# Side-chain swaps in a minibinder against a DUF3127 protein

Target, a DUF3127 domain-containing protein from the FCB group: MDLKITGTVKKLLEEQSGESQKGPWRKQEFILETEGNYPKQICIVQWGDNIDSFGVQIDERVTVSIDIASREYNERWYTDVKAWKVEREGSGGTPPMPDDEPFPDPAESGDGDGDGDDGLPF

Starting binder, 93 residues: SNSSLSAEEREELVLMAIQMMYSIFGDLEREYPDDPKAQAIIQKYKQLLDKDPEAALKYVYDNPEVLEKLAKEDPNAKEEFDIMMDMLEQLAQ

Predicted complex (target, then binder):
Amino acid sequence: MDLKITGTVKKLLEEQSGESQKGPWRKQEFILETEGNYPKQICIVQWGDNIDSFGVQIDERVTVSIDIASREYNERWYTDVKAWKVEREGSGGTPPMPDDEPFPDPAESGDGDGDGDDGLPF
Amino acid sequence: SNSSLSAEEREELVLMAIQMMYSIFGDLEREYPDDPKAQAIIQKYKQLLDKDPEAALKYVYDNPEVLEKLAKEDPNAKEEFDIMMDMLEQLAQ
Repeated sequence: MDLKITGTVKKLLEEQSGESQKGPWRKQEFILETEGNYPKQICIVQWGDNIDSFGVQIDERVTVSIDIASREYNERWYTDVKAWKVEREGSGGTPPMPDDEPFPDPAESGDGDGDGDDGLPF
Repeated sequence: SNSSLSAEEREELVLMAIQMMYSIFGDLEREYPDDPKAQAIIQKYKQLLDKDPEAALKYVYDNPEVLEKLAKEDPNAKEEFDIMMDMLEQLAQ
């Protein structure tokens, strides 16, 4: 199952590039603001040619497929969010149900009536 | 920054190399969805990196051929691999 975040691109951070023995490399981060009643800002990284092919723009609503991984170094943990696919609104993606739908009736519907209805038939 | 790597610059470079390696794994997992041998290799690298990041970086620096071979079929992974190897060369200096 892919991890996805839908939101609005609020900022494009300065693109970093370096000269290496094998040629230039490119890294760019952007800030995605999540939807809902308590929006959060997520810093997402993109590398190389994806910067151009994703083509994210400020104020654009996108759904970003991400990899999340953490690395430990010197007893500290660092978590990175990397974009590997970007979709635009109306191109599919997950329908927005941000403020009304955590998961409809997870545990509470489980106490719904005890009519043999503990979620699944068995 | 200037001169040889400061302690802070070295730490940042190590963290970035580790970040690149996880980024490569993500690309490779998507590149080889139906190849259980490739997936097993990727998982082995992930386990080493999870347990001892500096040992993983040294292992890849000393034995680049397997990961490079997997990465070369995906231009994104290949670019990331080349950048990571340059970082590792700088760290070995």

The binder began with helices 1 and 5 against a site made mostly of target strands, where aromatic Trp25, Trp47, Tyr73, Tyr78 and Trp84 lay among charged Asp67, Arg71, Asp80 and Lys82. Each round altered the template, meaning the best design so far, and was compared with it. All structures and binding effects here were computed, not measured.

## Round 1: Arg30→Lys

Arg30→Lys was predicted to be strongly deleterious. In helix 1, arginine had formed a salt bridge with target Asp67 and packed on target Trp84. Lysine kept the charge but gave no reliable pose, suggesting that arginine's flat guanidinium group mattered.

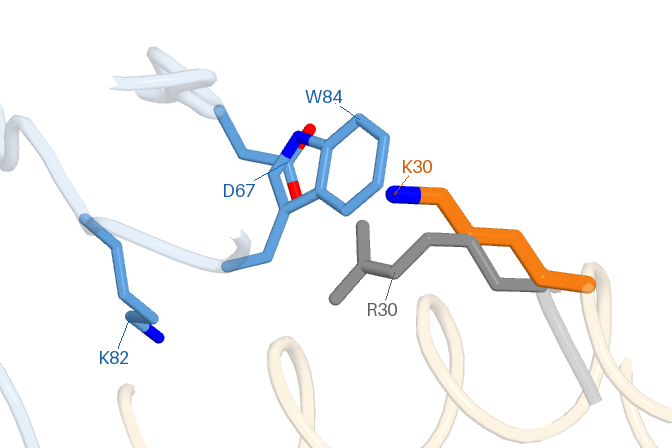
Arg30→Lys near target Asp67, Lys82 and Trp84, with the old side chain gray, the new one orange and target residues blue. The close-ups each come from a single predicted structure, whose polar contacts are dashed; some don't hold up in repeat predictions, and the text doesn't count them.

## Round 2: Asp86→Glu

With Asp86→Glu, in helix 5, predicted affinity decreased. Aspartate had hydrogen-bonded to Ser20 in a target loop. The longer acid may have fitted poorly there, although the complex was too uncertain to tell.

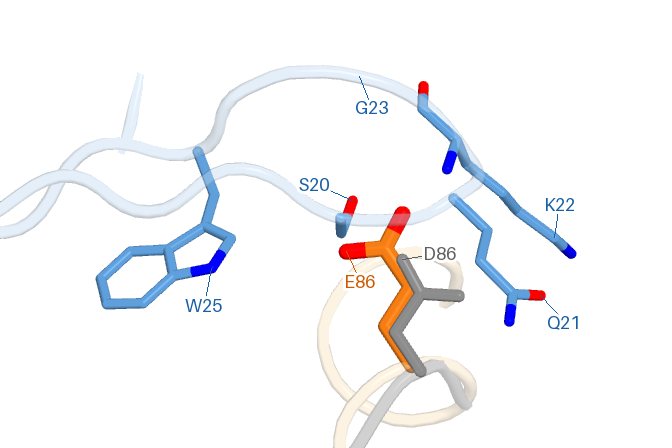
Asp86→Glu, laid onto the earlier pose, near target Ser20, Lys22 and Trp25.

## Round 3: Met20→Leu + Asp86→Ala

Met20→Leu + Asp86→Ala increased predicted affinity greatly and became the template. Leucine, in helix 1, packed on target Trp47 as methionine had, and binder Met16 joined it. Alanine gave up the hydrogen bond, only grazing target Ser20 and Trp25. A less flexible hydrophobic side chain or the removal of an acid could have helped; neither swap was tested alone.

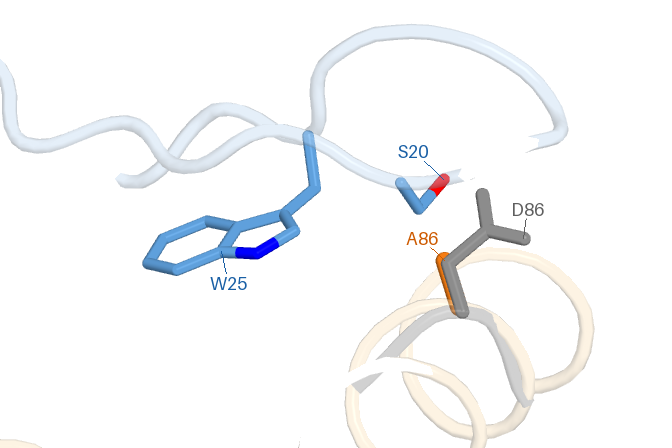
Asp86→Ala near target Ser20 and Trp25, with the old binder laid onto the new pose.

## Round 4: Val14→Leu + Glu80→Ile

Val14→Leu + Glu80→Ile was predicted to be deleterious. Leucine preserved helix 1's packing on target Tyr73. In helix 5, isoleucine could not replace glutamate's salt bridge with target Lys82, and binder Ser23 lost a hydrogen bond to that lysine. These polar losses were the likelier cause.

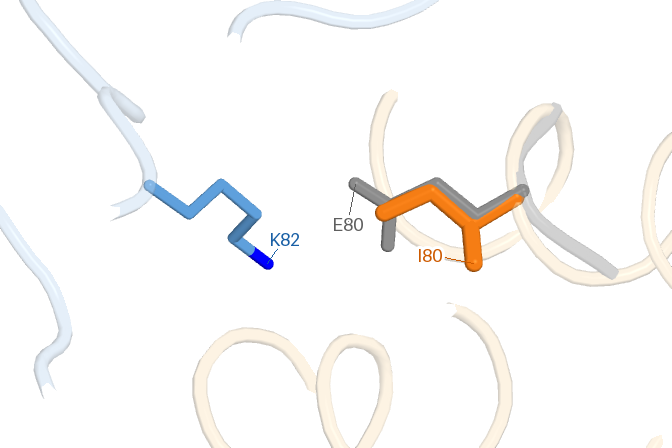
Glu80→Ile near target Lys82, with the old binder laid onto the new pose.

## Round 5: Glu80→Val

Predicted affinity decreased sharply with Glu80→Val alone. Valine found no lasting target contact, and binder Gln19 lost its hydrogen bond to target Lys27. Both hydrophobic replacements had removed the bridge to target Lys82, supporting a role for the acid.

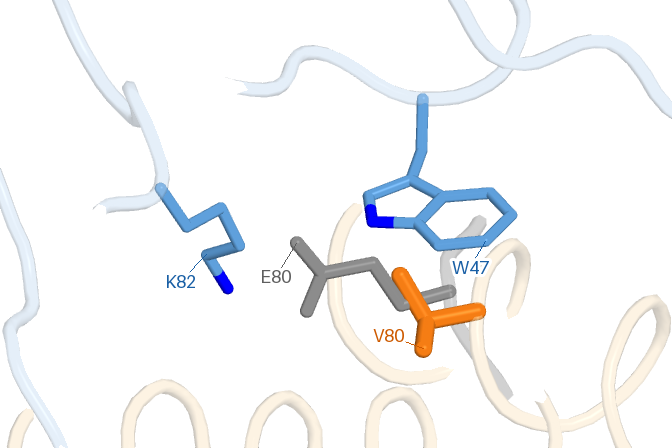
Glu80→Val near target Trp47 and Lys82.

## Round 6: Gln19→Asn

Gln19→Asn, in helix 1, brought a large decrease in predicted affinity. Glutamine had hydrogen-bonded to target Lys27 and Asp80 while packing on target Trp47, Arg71 and Asp80. Asparagine retained only the Asp80 packing, its amide apparently falling short.

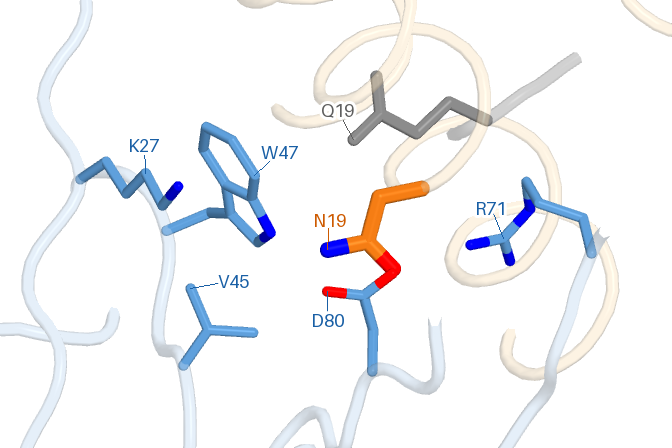
Gln19→Asn near target Lys27, Trp47, Arg71 and Asp80.

## Round 7: Gln19→Tyr

Gln19→Tyr was predicted to be highly deleterious, and no dependable binding arrangement emerged. Tyrosine offered length, but a rigid ring probably could not reproduce glutamine's hydrogen bonds. The position seemed to need both reach and an amide.

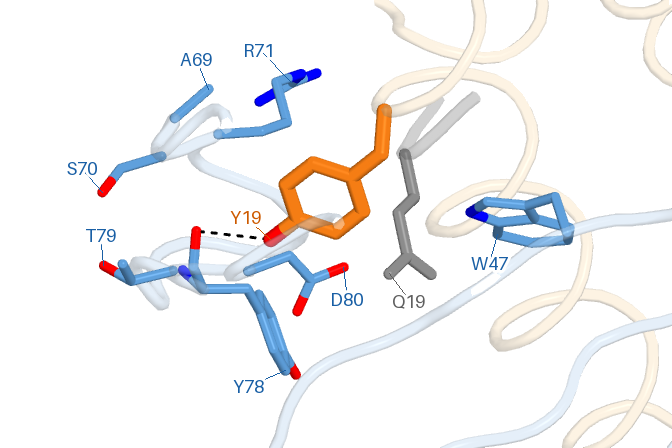
Gln19→Tyr near target Trp47, Arg71, Tyr78 and Asp80.

## Round 8: Leu15→Ala

Leu15→Ala was predicted to be neutral, leaving the template unchanged. Leucine, in helix 1, had packed on target Tyr73 and Tyr78, whereas alanine merely brushed target Arg71. Binder Val14, Met16 and Ile18 also lost packing, while binder Glu80 gained some on target Trp47. The contacts did not explain this tolerance.

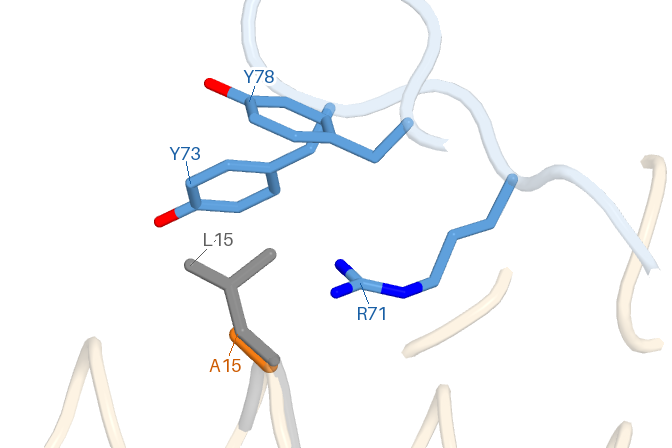
Leu15→Ala near target Arg71, Tyr73 and Tyr78.

## Round 9: Asn76→Ser

Asn76→Ser was predicted to be strongly beneficial and was carried forward. In helix 5, asparagine had hydrogen-bonded to target Asn50 and the backbone of target Trp84; serine kept only the Asn50 bond. The smaller residue perhaps eased the fit, but the contacts offered no clear reason for the gain.

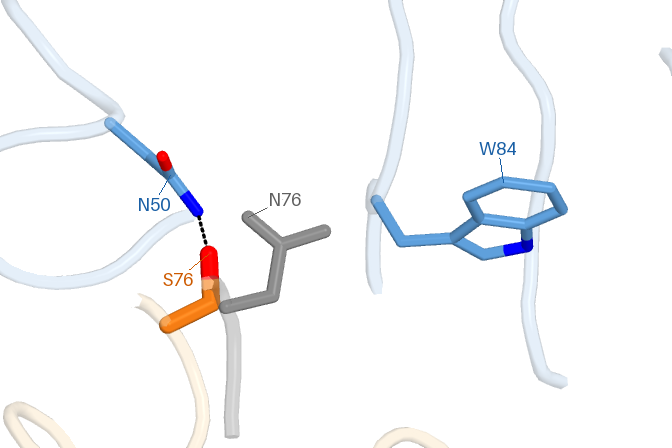
Asn76→Ser near target Asn50 and Trp84.

## Round 10: Ile18→Tyr + Glu79→Tyr

Under Ile18→Tyr + Glu79→Tyr, predicted affinity decreased steeply. Binder Tyr18, in helix 1, packed on target Arg71 and Tyr73 as isoleucine had. In helix 5, Tyr79 traded glutamate's hydrogen bond to the target's Asp49 backbone for one to its Arg26 backbone, and packed on its Trp47 and Gly48. Binder Glu54 lost hold of target Tyr73. Either bulky ring might have disturbed the fit.

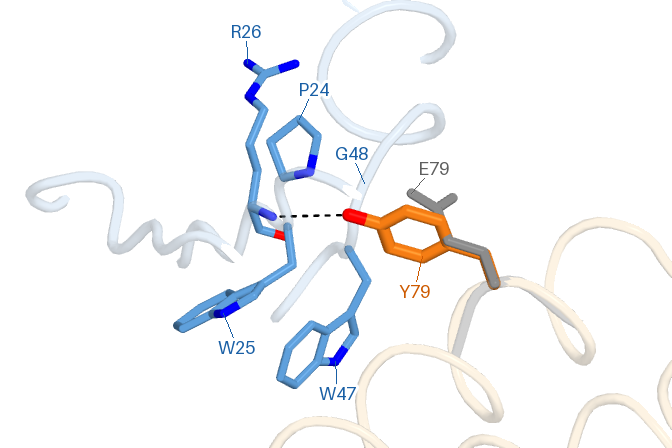
Glu79→Tyr near target Arg26, Trp47 and Gly48, with the old binder laid onto the new pose.

## Round 11: Glu79→Asp

Glu79→Asp left predicted affinity about the same and was not retained. Aspartate lost the packing on target Gly48 and Asp49 but kept the bond to the Asp49 backbone, still close to that residue's negative charge. The hydrogen bond plausibly mattered more than the packing.

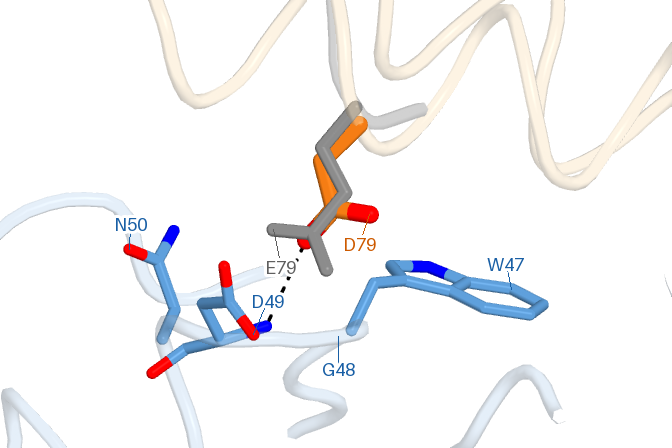
Glu79→Asp near target Gly48, Asp49 and Asn50.

## Round 12: Ser23→Arg + Glu79→Leu

Ser23→Arg + Glu79→Leu was predicted to be severely deleterious. Serine, in helix 1, had hydrogen-bonded to target Lys82. Arginine instead formed salt bridges with target Asp67 and Asp80, bringing positive charge near Lys82, while leucine lost the bond to target Asp49. The binder shifted, breaking its Gln19 bond to target Lys27 and its Asp27 bridge to target Lys82. The new bridges apparently could not offset the pair's disruption.

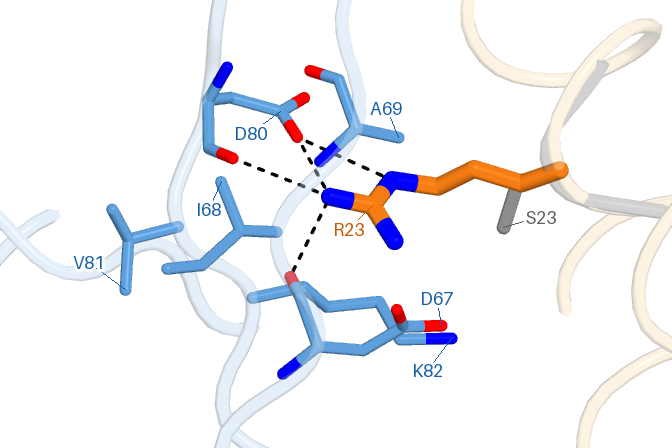
Ser23→Arg near target Asp67, Asp80 and Lys82, with the old binder laid onto the new pose.

## Round 13: Leu20→Ile + Arg30→Thr

A large decrease in predicted affinity followed Leu20→Ile + Arg30→Thr, and the pose became uncertain. Short, uncharged threonine could not supply arginine's bridge to target Asp67, a likely cost given round 1. Isoleucine's branching near the backbone may also have spoiled packing on target Trp47.

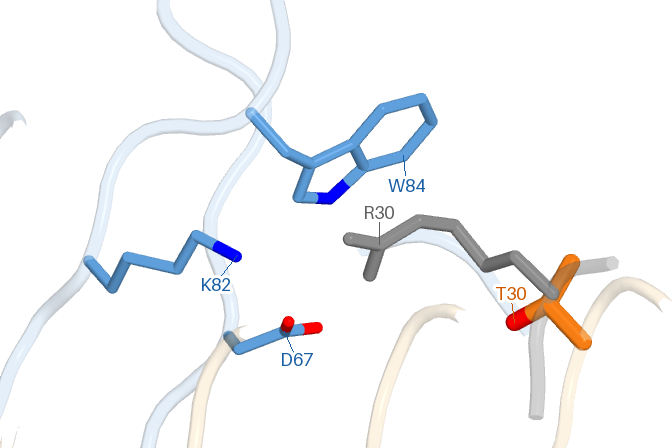
Arg30→Thr, laid onto the earlier pose, near target Asp67, Lys82 and Trp84.

## Round 14: Ile83→Met

Ile83→Met, in helix 5, increased predicted affinity and became the template. Methionine kept the packing on target Trp25 and Trp47 and reached target Gly48, its flexible chain presumably following that surface better. Binder Met16 gained packing on target Lys27, and binder Tyr61 and Met85 on target Lys22. Some polar contacts disappeared, including binder Ser76's bond to target Asn50.

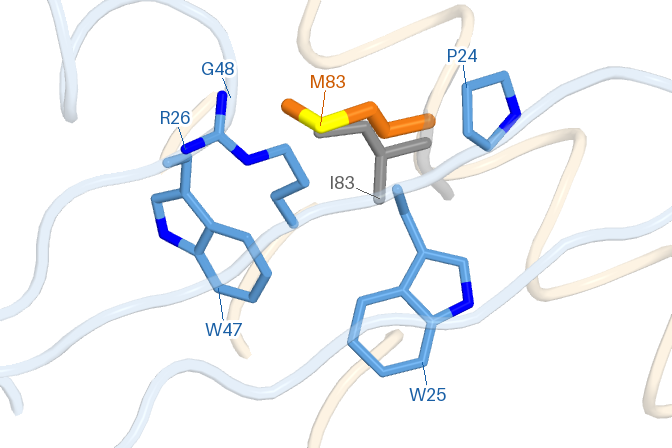
Ile83→Met near target Trp25, Trp47 and Gly48, with the old binder laid onto the new pose.

## Round 15: Ser76→His + Met83→Thr

Ser76→His + Met83→Thr was predicted to be neutral, so the template stood. Where serine had scarcely touched target Asn50, histidine hydrogen-bonded to target Asn50 and Lys82 and packed on target Phe54 and Trp84. Threonine kept target Trp25 but lost Trp47 and Gly48. Gains and losses may have cancelled.

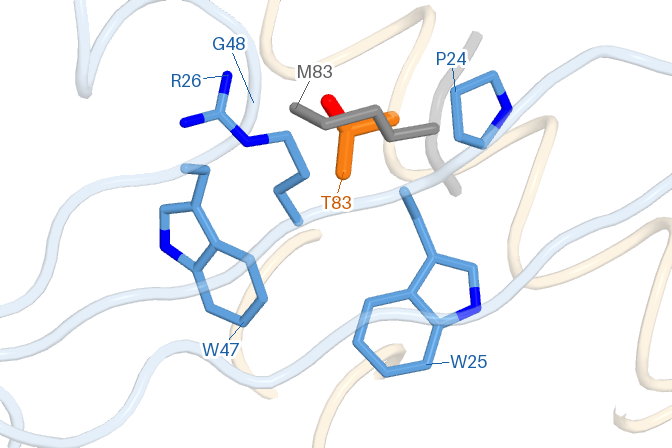
Met83→Thr near target Trp25, Trp47 and Gly48.

## Round 16: Glu54→Asp + Glu89→Gln

Predicted affinity barely moved with Glu54→Asp + Glu89→Gln, and the pair was not kept. Aspartate, in helix 3, preserved the hydrogen bond to target Tyr73 and added packing. Glutamate 89, in helix 5, had packed on target Ser20 and Lys22; glutamine added hydrogen bonds along that loop. These perhaps only replaced bonds to water.

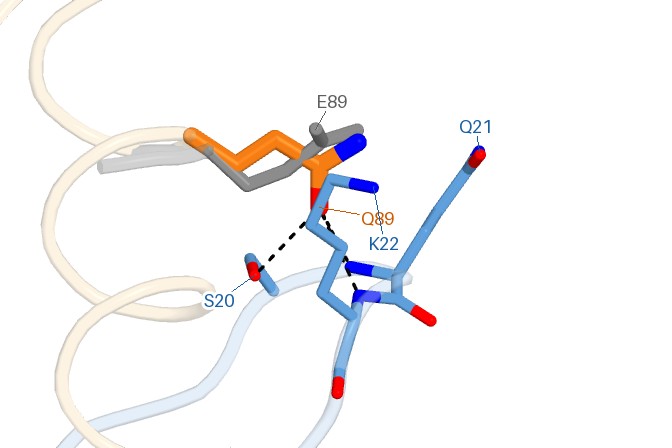
Glu89→Gln near target Ser20, Gln21 and Lys22.

## What the target wants

The best design came from round 14 and carried Met20→Leu + Asn76→Ser + Ile83→Met + Asp86→Ala. Its interface was confidently modelled, and its predicted affinity was far above that of the starting binder.

Final binder: SNSSLSAEEREELVLMAIQLMYSIFGDLEREYPDDPKAQAIIQKYKQLLDKDPEAALKYVYDNPEVLEKLAKEDPSAKEEFDMMMAMLEQLAQ

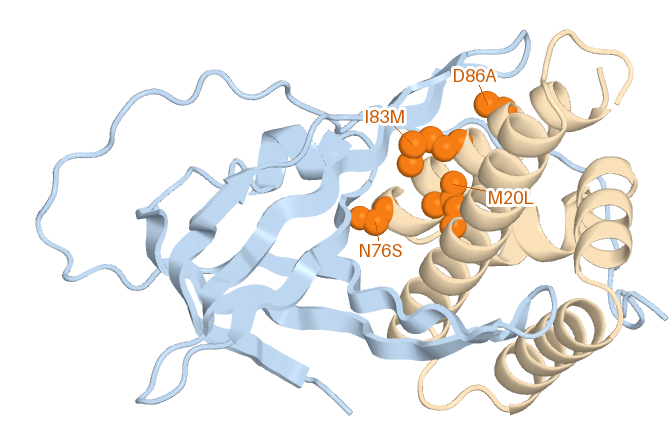
The final complex, with the target pale blue, the binder pale orange and side chains differing from the start as orange spheres.

The predictions favored a hydrophobic patch against the target's Trp25 and Trp47, including binder Met83 and Leu20, flanked by precisely fitted polar groups. The clearest binder requirements were Gln19 reaching target Lys27 and Asp80, Arg30 meeting target Asp67 and Trp84, and Glu80 pairing with target Lys82. Serine was preferred to asparagine at binder position 76, and either acid served at 79. Small residues at 23 and 86 were supported less directly, through paired swaps, while position 15 tolerated alanine.

The predictions disfavored shortening or enlarging binder Gln19, replacing Arg30 even with lysine, making position 80 hydrophobic and lengthening the acid at 86. Pairs that put tyrosine or leucine at 79 also fared badly, and extra hydrogen bonds or salt bridges did not guarantee higher predicted affinity.